Student: The target is the lactose-specific EIIA component of a sugar phosphotransferase system from Enterococcaceae. Our nanobody sits on a helical face that mixes acidic side chains with hydrophobic patches.

Target sequence: MSIEEISFNLISLGGESFSVMMEALDYSEKGDIKKQQELMNEAEKLMNKAHNFQTKLLTNEAQGNKNEINVLLIHAQDTLMNTILAATLIKKMCRMNERLLKLEGEE

Starting nanobody: QVQLVETGGGLVQPGGSLRLSCTASGFTSKIHTATWYRQAPGKQRELVAVIIILLGSINYTDSVRGRFTISRDNTKNMVYLQMNSLKPEDTAVYYCNVNNSDSWGQGTQVTVSS

The two are predicted to dock like this:
């Protein structure tokens, strides 16, 4: 599997995971916790697939092969890192929304 | 279930242009990610272009960069591939995919012959 092919899969899977998590956050804001959880689970599955491709890069370097660095690979890494950061932040935001909704329902 | 219909293929001379369209239906989410693939006879399906809408990310394989443009219609569930400066090696069946679904359409044949 070429570096270009790995890079495209990282971008596509990481980008879709990011987009699904943003949609989950939208449902969290509306109080639809079931849909929010379904979408966060979907995003996690997409991230796991992306990690499989990232592992192929690490395996190549551990075997003494060097991966060629190009703009597409760099973009793939930044896409993956942005998605990992988004996962952490969106999970916290969803928990905050749940607390806010509980407080609003006490009226 | 996601349903994908590709159109716009045809026979064209080298240097010519075609615009492919992809209509996506049967899902509840908006289009987040759109990808074009192509498959030449006897070859594996290969990635051509990807767009990630919320990240504003557009990427192409080296073989098509500068010649092909992926885009979408914000008001419709449609994705496009504008193909310029076509070469015989671009001859393939072209497939779209949306949101990394497991569903595939029939594809649209592009034939570039001198």
């Amino acid at each position: 599997m070429s570096i270009e092919e790995i890079s495209f899969n990282l971008i596509s899977l990481g980008g879709e995971s990011f987009s699904v998590m943003m949609e989950a956050l939208d449902y969290s804001e509306k109080g639809d916790i079931k849909k929010q959880q379904e979408l966060m689970n979907e995003a996690e599955k997409l991230m796991n697939k992306a990690h499989n491709f990232q592992t192929k890069l690490l395996t190549n370097e551990a075997q003494g092969n060097k991966n060629e660095i190009n703009v597409l690979l760099i973009h793939a890494q930044d896409t993956l890192m942005n998605t990992i950061l988004a996962a952490t932040l969106i999970k916290k935001m969803c928990r905050m929304n749940e607390r806010l909704l509980k407080l609003e329902g006490e009226e | 279930q996601v349903q994908l219909v590709e159109t716009g293929g045809g026979l064209v001379q080298p240097g010519g242009s075609l615009r492919l369209s992809c209509t996506a239906s049967g899902f509840t989410s908006k289009i987040h990610t759109a990808t074009w693939y192509r498959q030449a006879p006897g070859k594996q399906r290969e990635l051509v272009a990807v767009i990630i809408i919320l990240l504003g990310s557009i990427n192409y394989t080296d073989s098509v960069r500068g010649r092909f443009t992926i885009s979408r219609d914000n008001t419709k569930n449609m994705v496009y591939l504008q193909m310029n400066s076509l070469k015989p090696e671009d001859t393939a069946v072209y497939y779209c995919n949306v949101n990394n679904s497991d569903s595939w359409g029939q594809g649209t044949q592009v034939t570039v012959s001198s």

Tutor: Numbering is sequential along each chain, not by an antibody scheme. All structures and mutation effects here come from computational prediction rather than measurement. Each variant is compared with the best design so far, the reference.

Student: We begin with threonine 33 to serine, leucine 54 to glycine and leucine 55 to glutamine in the binder. Thr33 hydrogen-bonds to target Glu16, both leucines touch Phe18, and Leu54 also meets Ser19 and Met22.

Tutor: The modelled interaction is about the same, so the starting design remains the reference. Ser33 keeps the hydrogen bond, Gln55 still touches Phe18, and the Gly54 backbone bonds to Ser19, perhaps offsetting the lost packing.

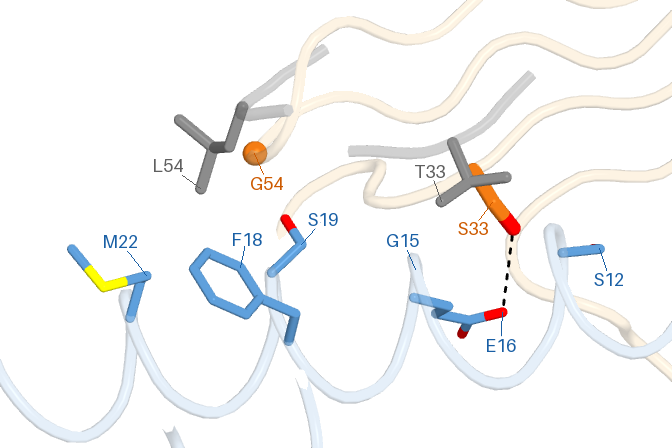
Threonine 33 to serine and leucine 54 to glycine near target Glu16, Phe18, Ser19 and Met22, with old side chains gray, new ones orange and target residues blue. Throughout, dashed lines are the polar contacts of just the one model drawn; the text counts only contacts that most of the models share.

Student: What about serine 57 to aspartate with asparagine 100 to histidine? Ser57 hydrogen-bonds to target His75, while Asn100 bonds to Ser12 and touches Glu16.

Tutor: This is expected to be a stronger binder and becomes the reference. Asp57 both bonds to and packs against His75. His100 bonds to Ser12 and Glu16 and reaches Leu13. Each seems to add close packing while keeping a polar partner, though their contributions can't be separated.

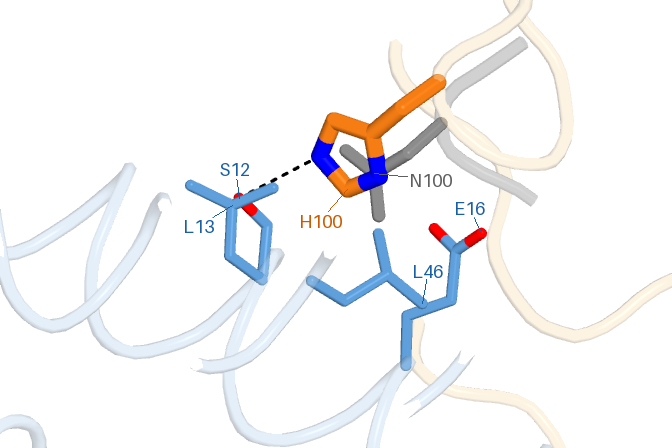
Asparagine 100 to histidine beside target Ser12, Leu13 and Glu16.

Student: Next come serine 29 to leucine and histidine 100 to phenylalanine. Ser29 only grazes target Glu23, while His100 has its bonds to Ser12 and Glu16.

Tutor: Predicted affinity hardly moves, and the reference stays. Neither new residue keeps a steady contact, but the nanobody shifts, bringing its Ile31 against target Glu23 and its His32 onto Glu16. That rearrangement may compensate.

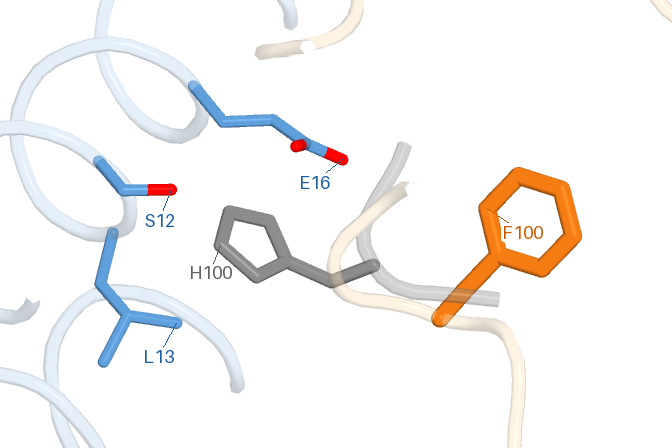
Histidine 100 to phenylalanine near target Ser12, Leu13 and Glu16.

Student: Now take histidine 32 to arginine, threonine 33 to valine and leucine 55 to tyrosine. His32 hydrogen-bonds to target Ser19 and Glu23, Thr33 bonds to Glu16, and Leu55 touches Phe18.

Tutor: The modelled interaction gets stronger, and all three enter the reference. Arg32 forms salt bridges with Glu16, Glu23 and Glu42, Val33 packs against Ser12 and Glu16, and Tyr55 stays on Phe18. A long positive side chain among glutamates is a plausible reason, although the three changed together.

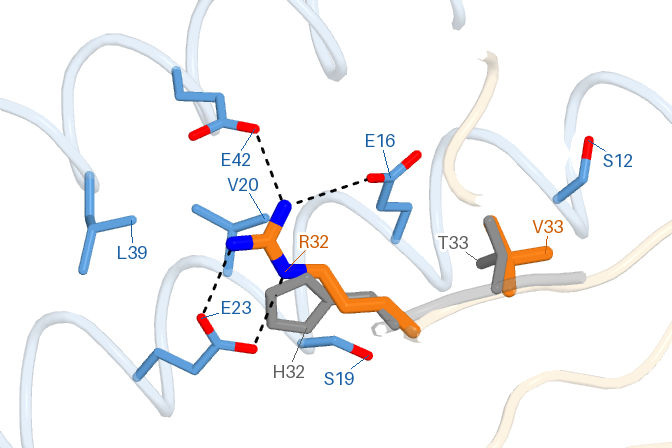
Histidine 32 to arginine and threonine 33 to valine with target Ser12, Glu16, Glu23 and Glu42.

Student: Suppose we combine arginine 32 to methionine with histidine 100 to phenylalanine. Both original residues engage target Glu16, and Arg32 also pairs with Glu23 and Glu42.

Tutor: That is expected to reduce affinity sharply. No reliable binding position emerges, so new contacts can't be described. Phe100 was tolerated when position 32 was polar, so losing both partners of Glu16 together may be the problem.

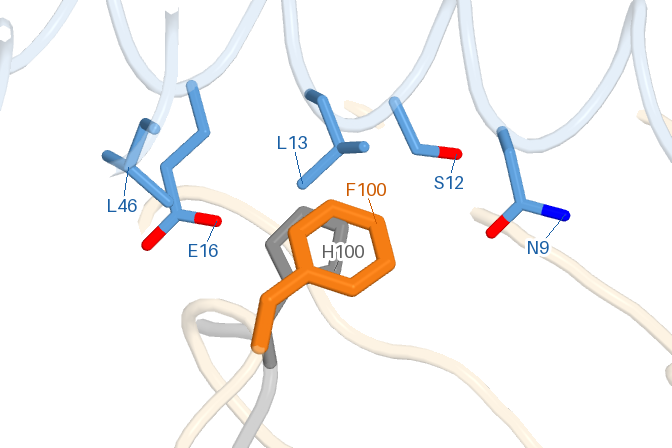
Histidine 100 to phenylalanine with target Ser12, Leu13 and Glu16.

Student: And leucine 54 to isoleucine alone? Leu54 rests on target Phe18, Ser19 and Met22.

Tutor: Predicted binding is essentially unchanged, and we keep leucine. Ile54 touches the same residues, as one might expect from a hydrophobic side chain of equal size.

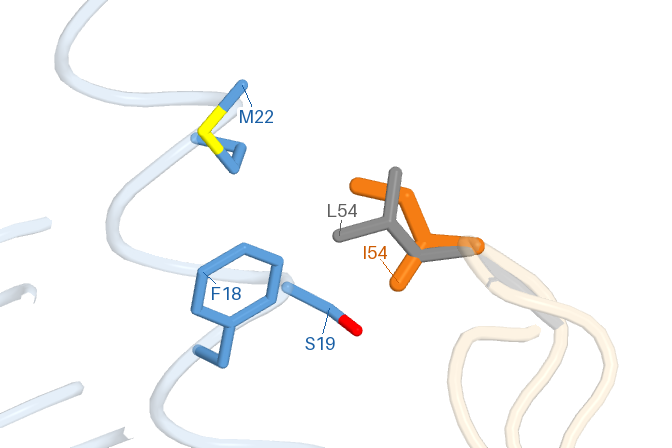
Leucine 54 to isoleucine against target Phe18, Ser19 and Met22.

Student: How does asparagine 59 to phenylalanine fare? Asn59 lies against target Phe8 and Leu72.

Tutor: It is expected to be a much weaker binder. Phe59 adds contacts with Ile11 and His75, but binder Asp57 loses its packing on His75, Val50 on Ser12 and Thr61 on Glu4. The ring may crowd its neighbours out of place, despite the hydrophobic surroundings.

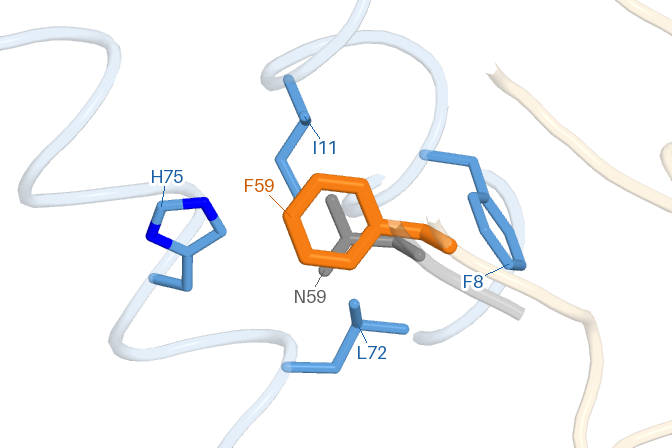
Asparagine 59 to phenylalanine among target Phe8, Ile11, Leu72 and His75.

Student: Consider arginine 32 to histidine, aspartate 57 to valine and histidine 100 to asparagine. Currently these engage the target's glutamate cluster, His75, and Ser12 with Glu16, respectively.

Tutor: The modelled interaction gets far weaker. His32 and Asn100 still form hydrogen bonds, but the salt bridges vanish and Val57 has no lasting contact. Losing both the charge pairing and the His75 bond probably matters.

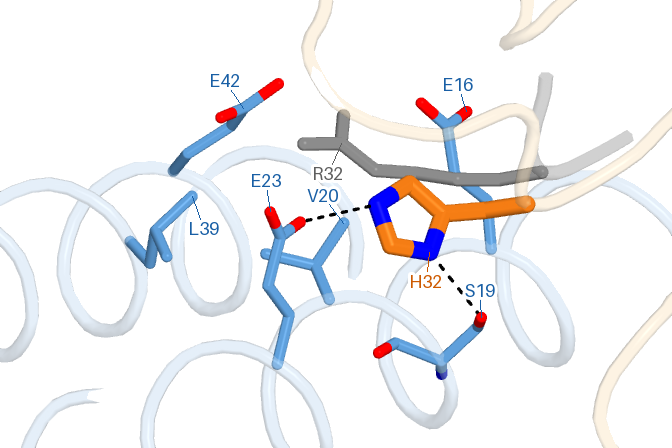
Arginine 32 to histidine facing target Glu16, Ser19, Glu23 and Glu42.

Student: What happens with leucine 54 to tryptophan, where leucine covers target Phe18, Ser19 and Met22?

Tutor: Affinity is expected to stay about level, so leucine remains. Trp54 keeps Phe18 and Met22 but leaves Ser19. This spot seems to have room for bulk without rewarding it.

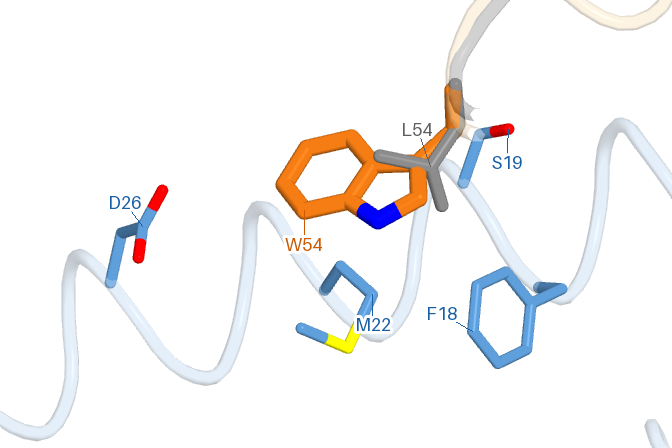
Leucine 54 to tryptophan beside target Phe18, Ser19 and Met22.

Student: Then arginine 32 to glycine by itself? Arg32 has its salt bridges and also packs along target Ser19 and Val20.

Tutor: We expect a weaker binder. Gly32 merely brushes Ser19. This isolates the arginine and suggests that its charge, its packing or both contribute, though glycine also loosens the backbone.

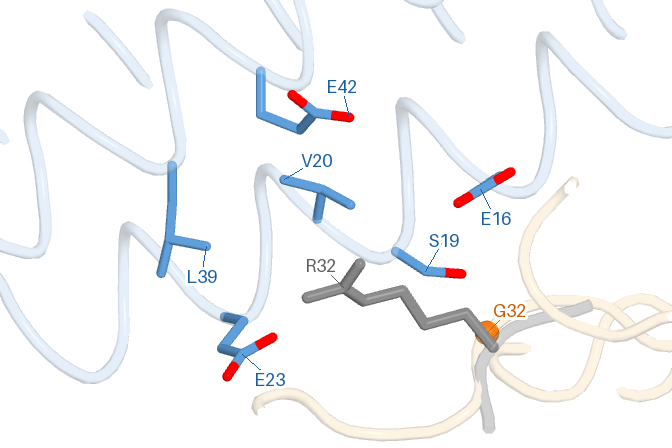
Arginine 32 to glycine opposite target Glu16, Ser19, Val20 and Glu23.

Student: Another variant has arginine 32 to histidine, valine 50 to alanine and asparagine 99 to glutamine. Arg32 pairs with the glutamates, Val50 touches target Phe8 and Ser12, and Asn99 touches Glu16.

Tutor: Together they are expected to reduce affinity greatly. His32 bonds to Glu23 without salt bridges, and Ala50 retains only Phe8. Gln99 gains a hydrogen bond to Glu16, apparently too little to make up for those losses.

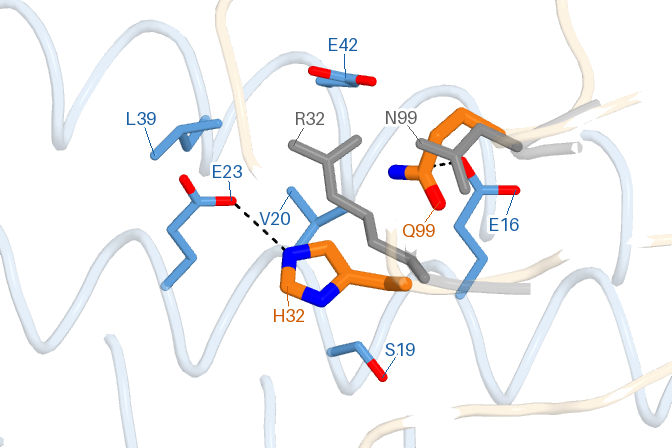
Arginine 32 to histidine and asparagine 99 to glutamine near target Glu16 and Glu23.

Student: What of valine 50 to histidine, at that same spot against target Phe8 and Ser12?

Tutor: This mutation is expected to enhance affinity, and it joins the reference. His50 keeps both contacts and reaches Ile11, while binder Leu47 now touches target Glu5. The ring probably fills space that valine leaves open.

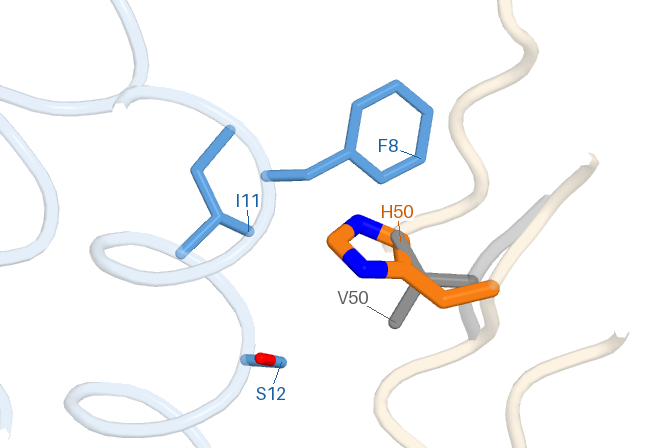
Valine 50 to histidine beside target Phe8, Ile11 and Ser12.

Student: Nearby is isoleucine 52 to tyrosine. Ile52 sits on target Ile11, Ser12 and Gly15.

Tutor: Here the modelled interaction gets much weaker. Tyr52 bonds to the Gly15 backbone but loses Ile11 and Ser12. Binder His50 also loses Ser12, and Leu54 loses Ser19 and Met22. A glycine lets the target helix approach closely, and tyrosine is probably too large for the gap.

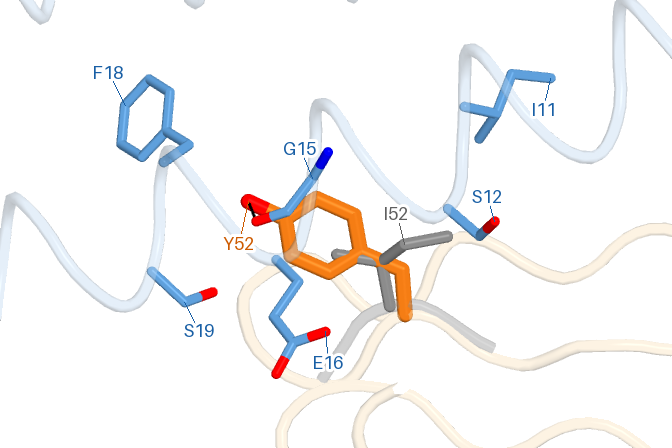
Isoleucine 52 to tyrosine over target Ile11, Ser12 and Gly15.

Student: And aspartate 57 to proline? Asp57 packs against target His75 and hydrogen-bonds to it.

Tutor: A far weaker binder is expected. Pro57 still touches His75 but cannot make that side-chain bond, and its ring may distort the loop. A new bond from binder Tyr55 to target Asn82 doesn't make up the difference.

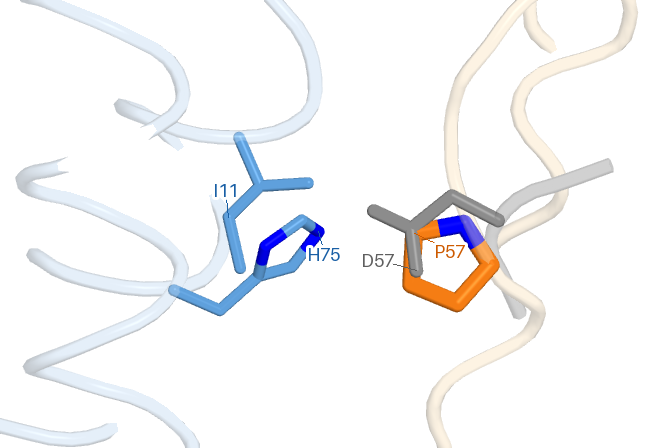
Aspartate 57 to proline near target Ile11 and His75.

Student: How about asparagine 99 to lysine, where Asn99 touches target Glu16?

Tutor: It is expected to reduce affinity. Lys99 finds no stable partner, and binder Ile52 loses its packing on target Ser12, while His100 loses its bond there. A positive charge near a glutamate presumably helps only if the geometry lets them pair.

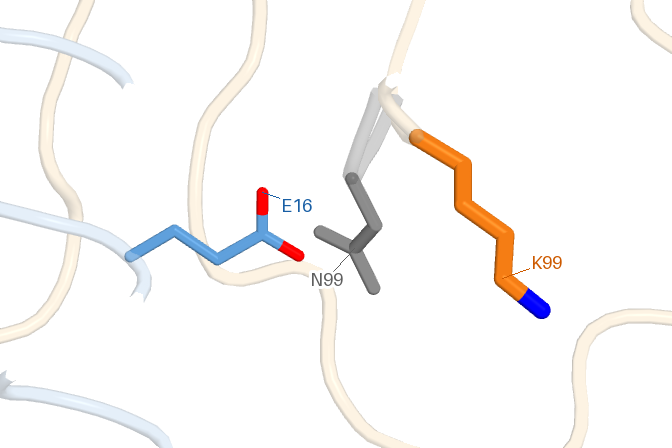
Asparagine 99 to lysine near target Glu16.

Student: Take arginine 32 to lysine, leucine 54 to valine and aspartate 57 to threonine. Arg32 now pairs with target Glu16 and Glu23, Leu54 covers Phe18, Ser19 and Met22, and Asp57 holds His75.

Tutor: The modelled interaction gets weaker. Lys32 keeps only the Glu23 salt bridge, Val54 touches Gly15 and Phe18, and Thr57 scarcely reaches His75. Since position 54 tolerates variety, I suspect the other two, without being able to separate them.

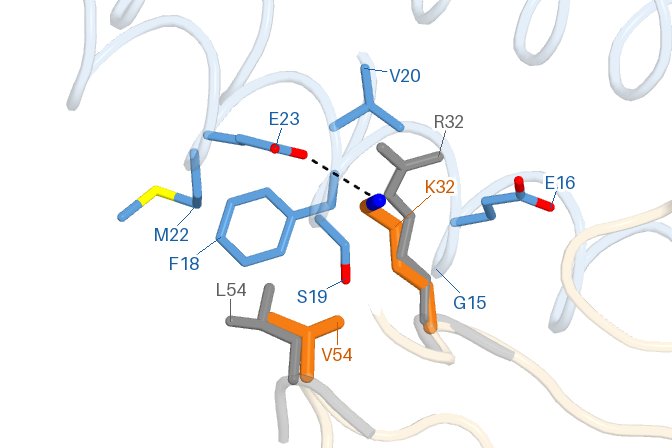
Arginine 32 to lysine and leucine 54 to valine with target Glu16, Phe18, Met22 and Glu23.

Student: What follows from isoleucine 52 to glycine, aspartate 57 to serine and histidine 100 to glutamate? Ile52 packs on target Ile11, Ser12 and Gly15, Asp57 bonds to His75, and His100 to Ser12 and Glu16.

Tutor: This is expected to be a much weaker binder, with no dependable placement on the target. Glycine could leave a cavity and Glu100 could repel Glu16, but those are inferences from chemistry alone.

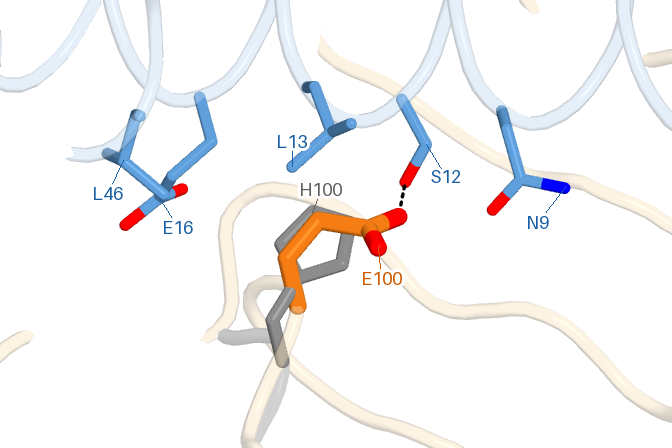
Histidine 100 to glutamate near target Ser12, Leu13 and Glu16.

Student: And aspartate 57 to asparagine with asparagine 99 to phenylalanine? The original residues contact target His75 and Glu16, respectively.

Tutor: The pair is expected to reduce affinity severely. Asn57 preserves the His75 contacts, while Phe99 hardly meets Glu16. As with Lys99, binder Ile52 and His100 loosen their hold on Ser12, although His50 gains a bond there. That points toward position 99, but the lost charge at 57 may also matter.

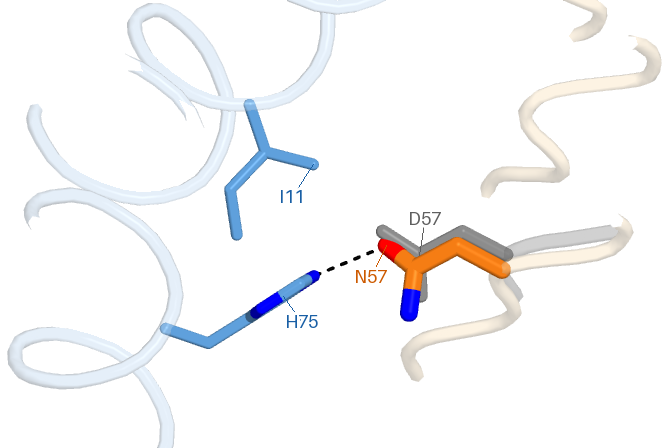
Aspartate 57 to asparagine near target Ile11 and His75.

Student: Which design comes out best overall?

Tutor: The reference carrying Arg32, Val33, His50, Tyr55, Asp57 and His100. It is expected to be a far stronger binder than the start, and its interface is predicted with confidence.

Final nanobody: QVQLVETGGGLVQPGGSLRLSCTASGFTSKIRVATWYRQAPGKQRELVAHIIILYGDINYTDSVRGRFTISRDNTKNMVYLQMNSLKPEDTAVYYCNVNHSDSWGQGTQVTVSS

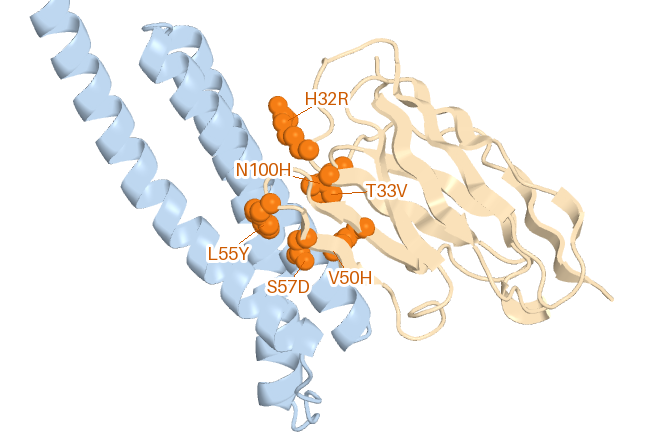
The whole final complex, with the target pale blue, the binder pale orange and side chains that differ from the start as orange spheres.

Student: So what does this target want from a binder?

Tutor: The predictions favor polar partners for its acidic patch: arginine at binder position 32, spanning target Glu16 and Glu23, and histidine at 100, bonding to Ser12 and Glu16. Asn99 does better than the bulkier residues tried beside it.

Along the target's Phe8, Ile11, Ser12 and Gly15, they favor a close fit, with histidine at binder position 50, isoleucine at 52 and a modest side chain such as asparagine at 59. Aspartate at 57 suits target His75, while positions 54 and 55, over Phe18, appear more forgiving.

They disfavor large aromatic rings at 52 and 59, proline at 57, lysine at 99, and removing the polar side chains at 32 and 100 together. Extra contacts at one position seem to be of little use when they cost its neighbours theirs.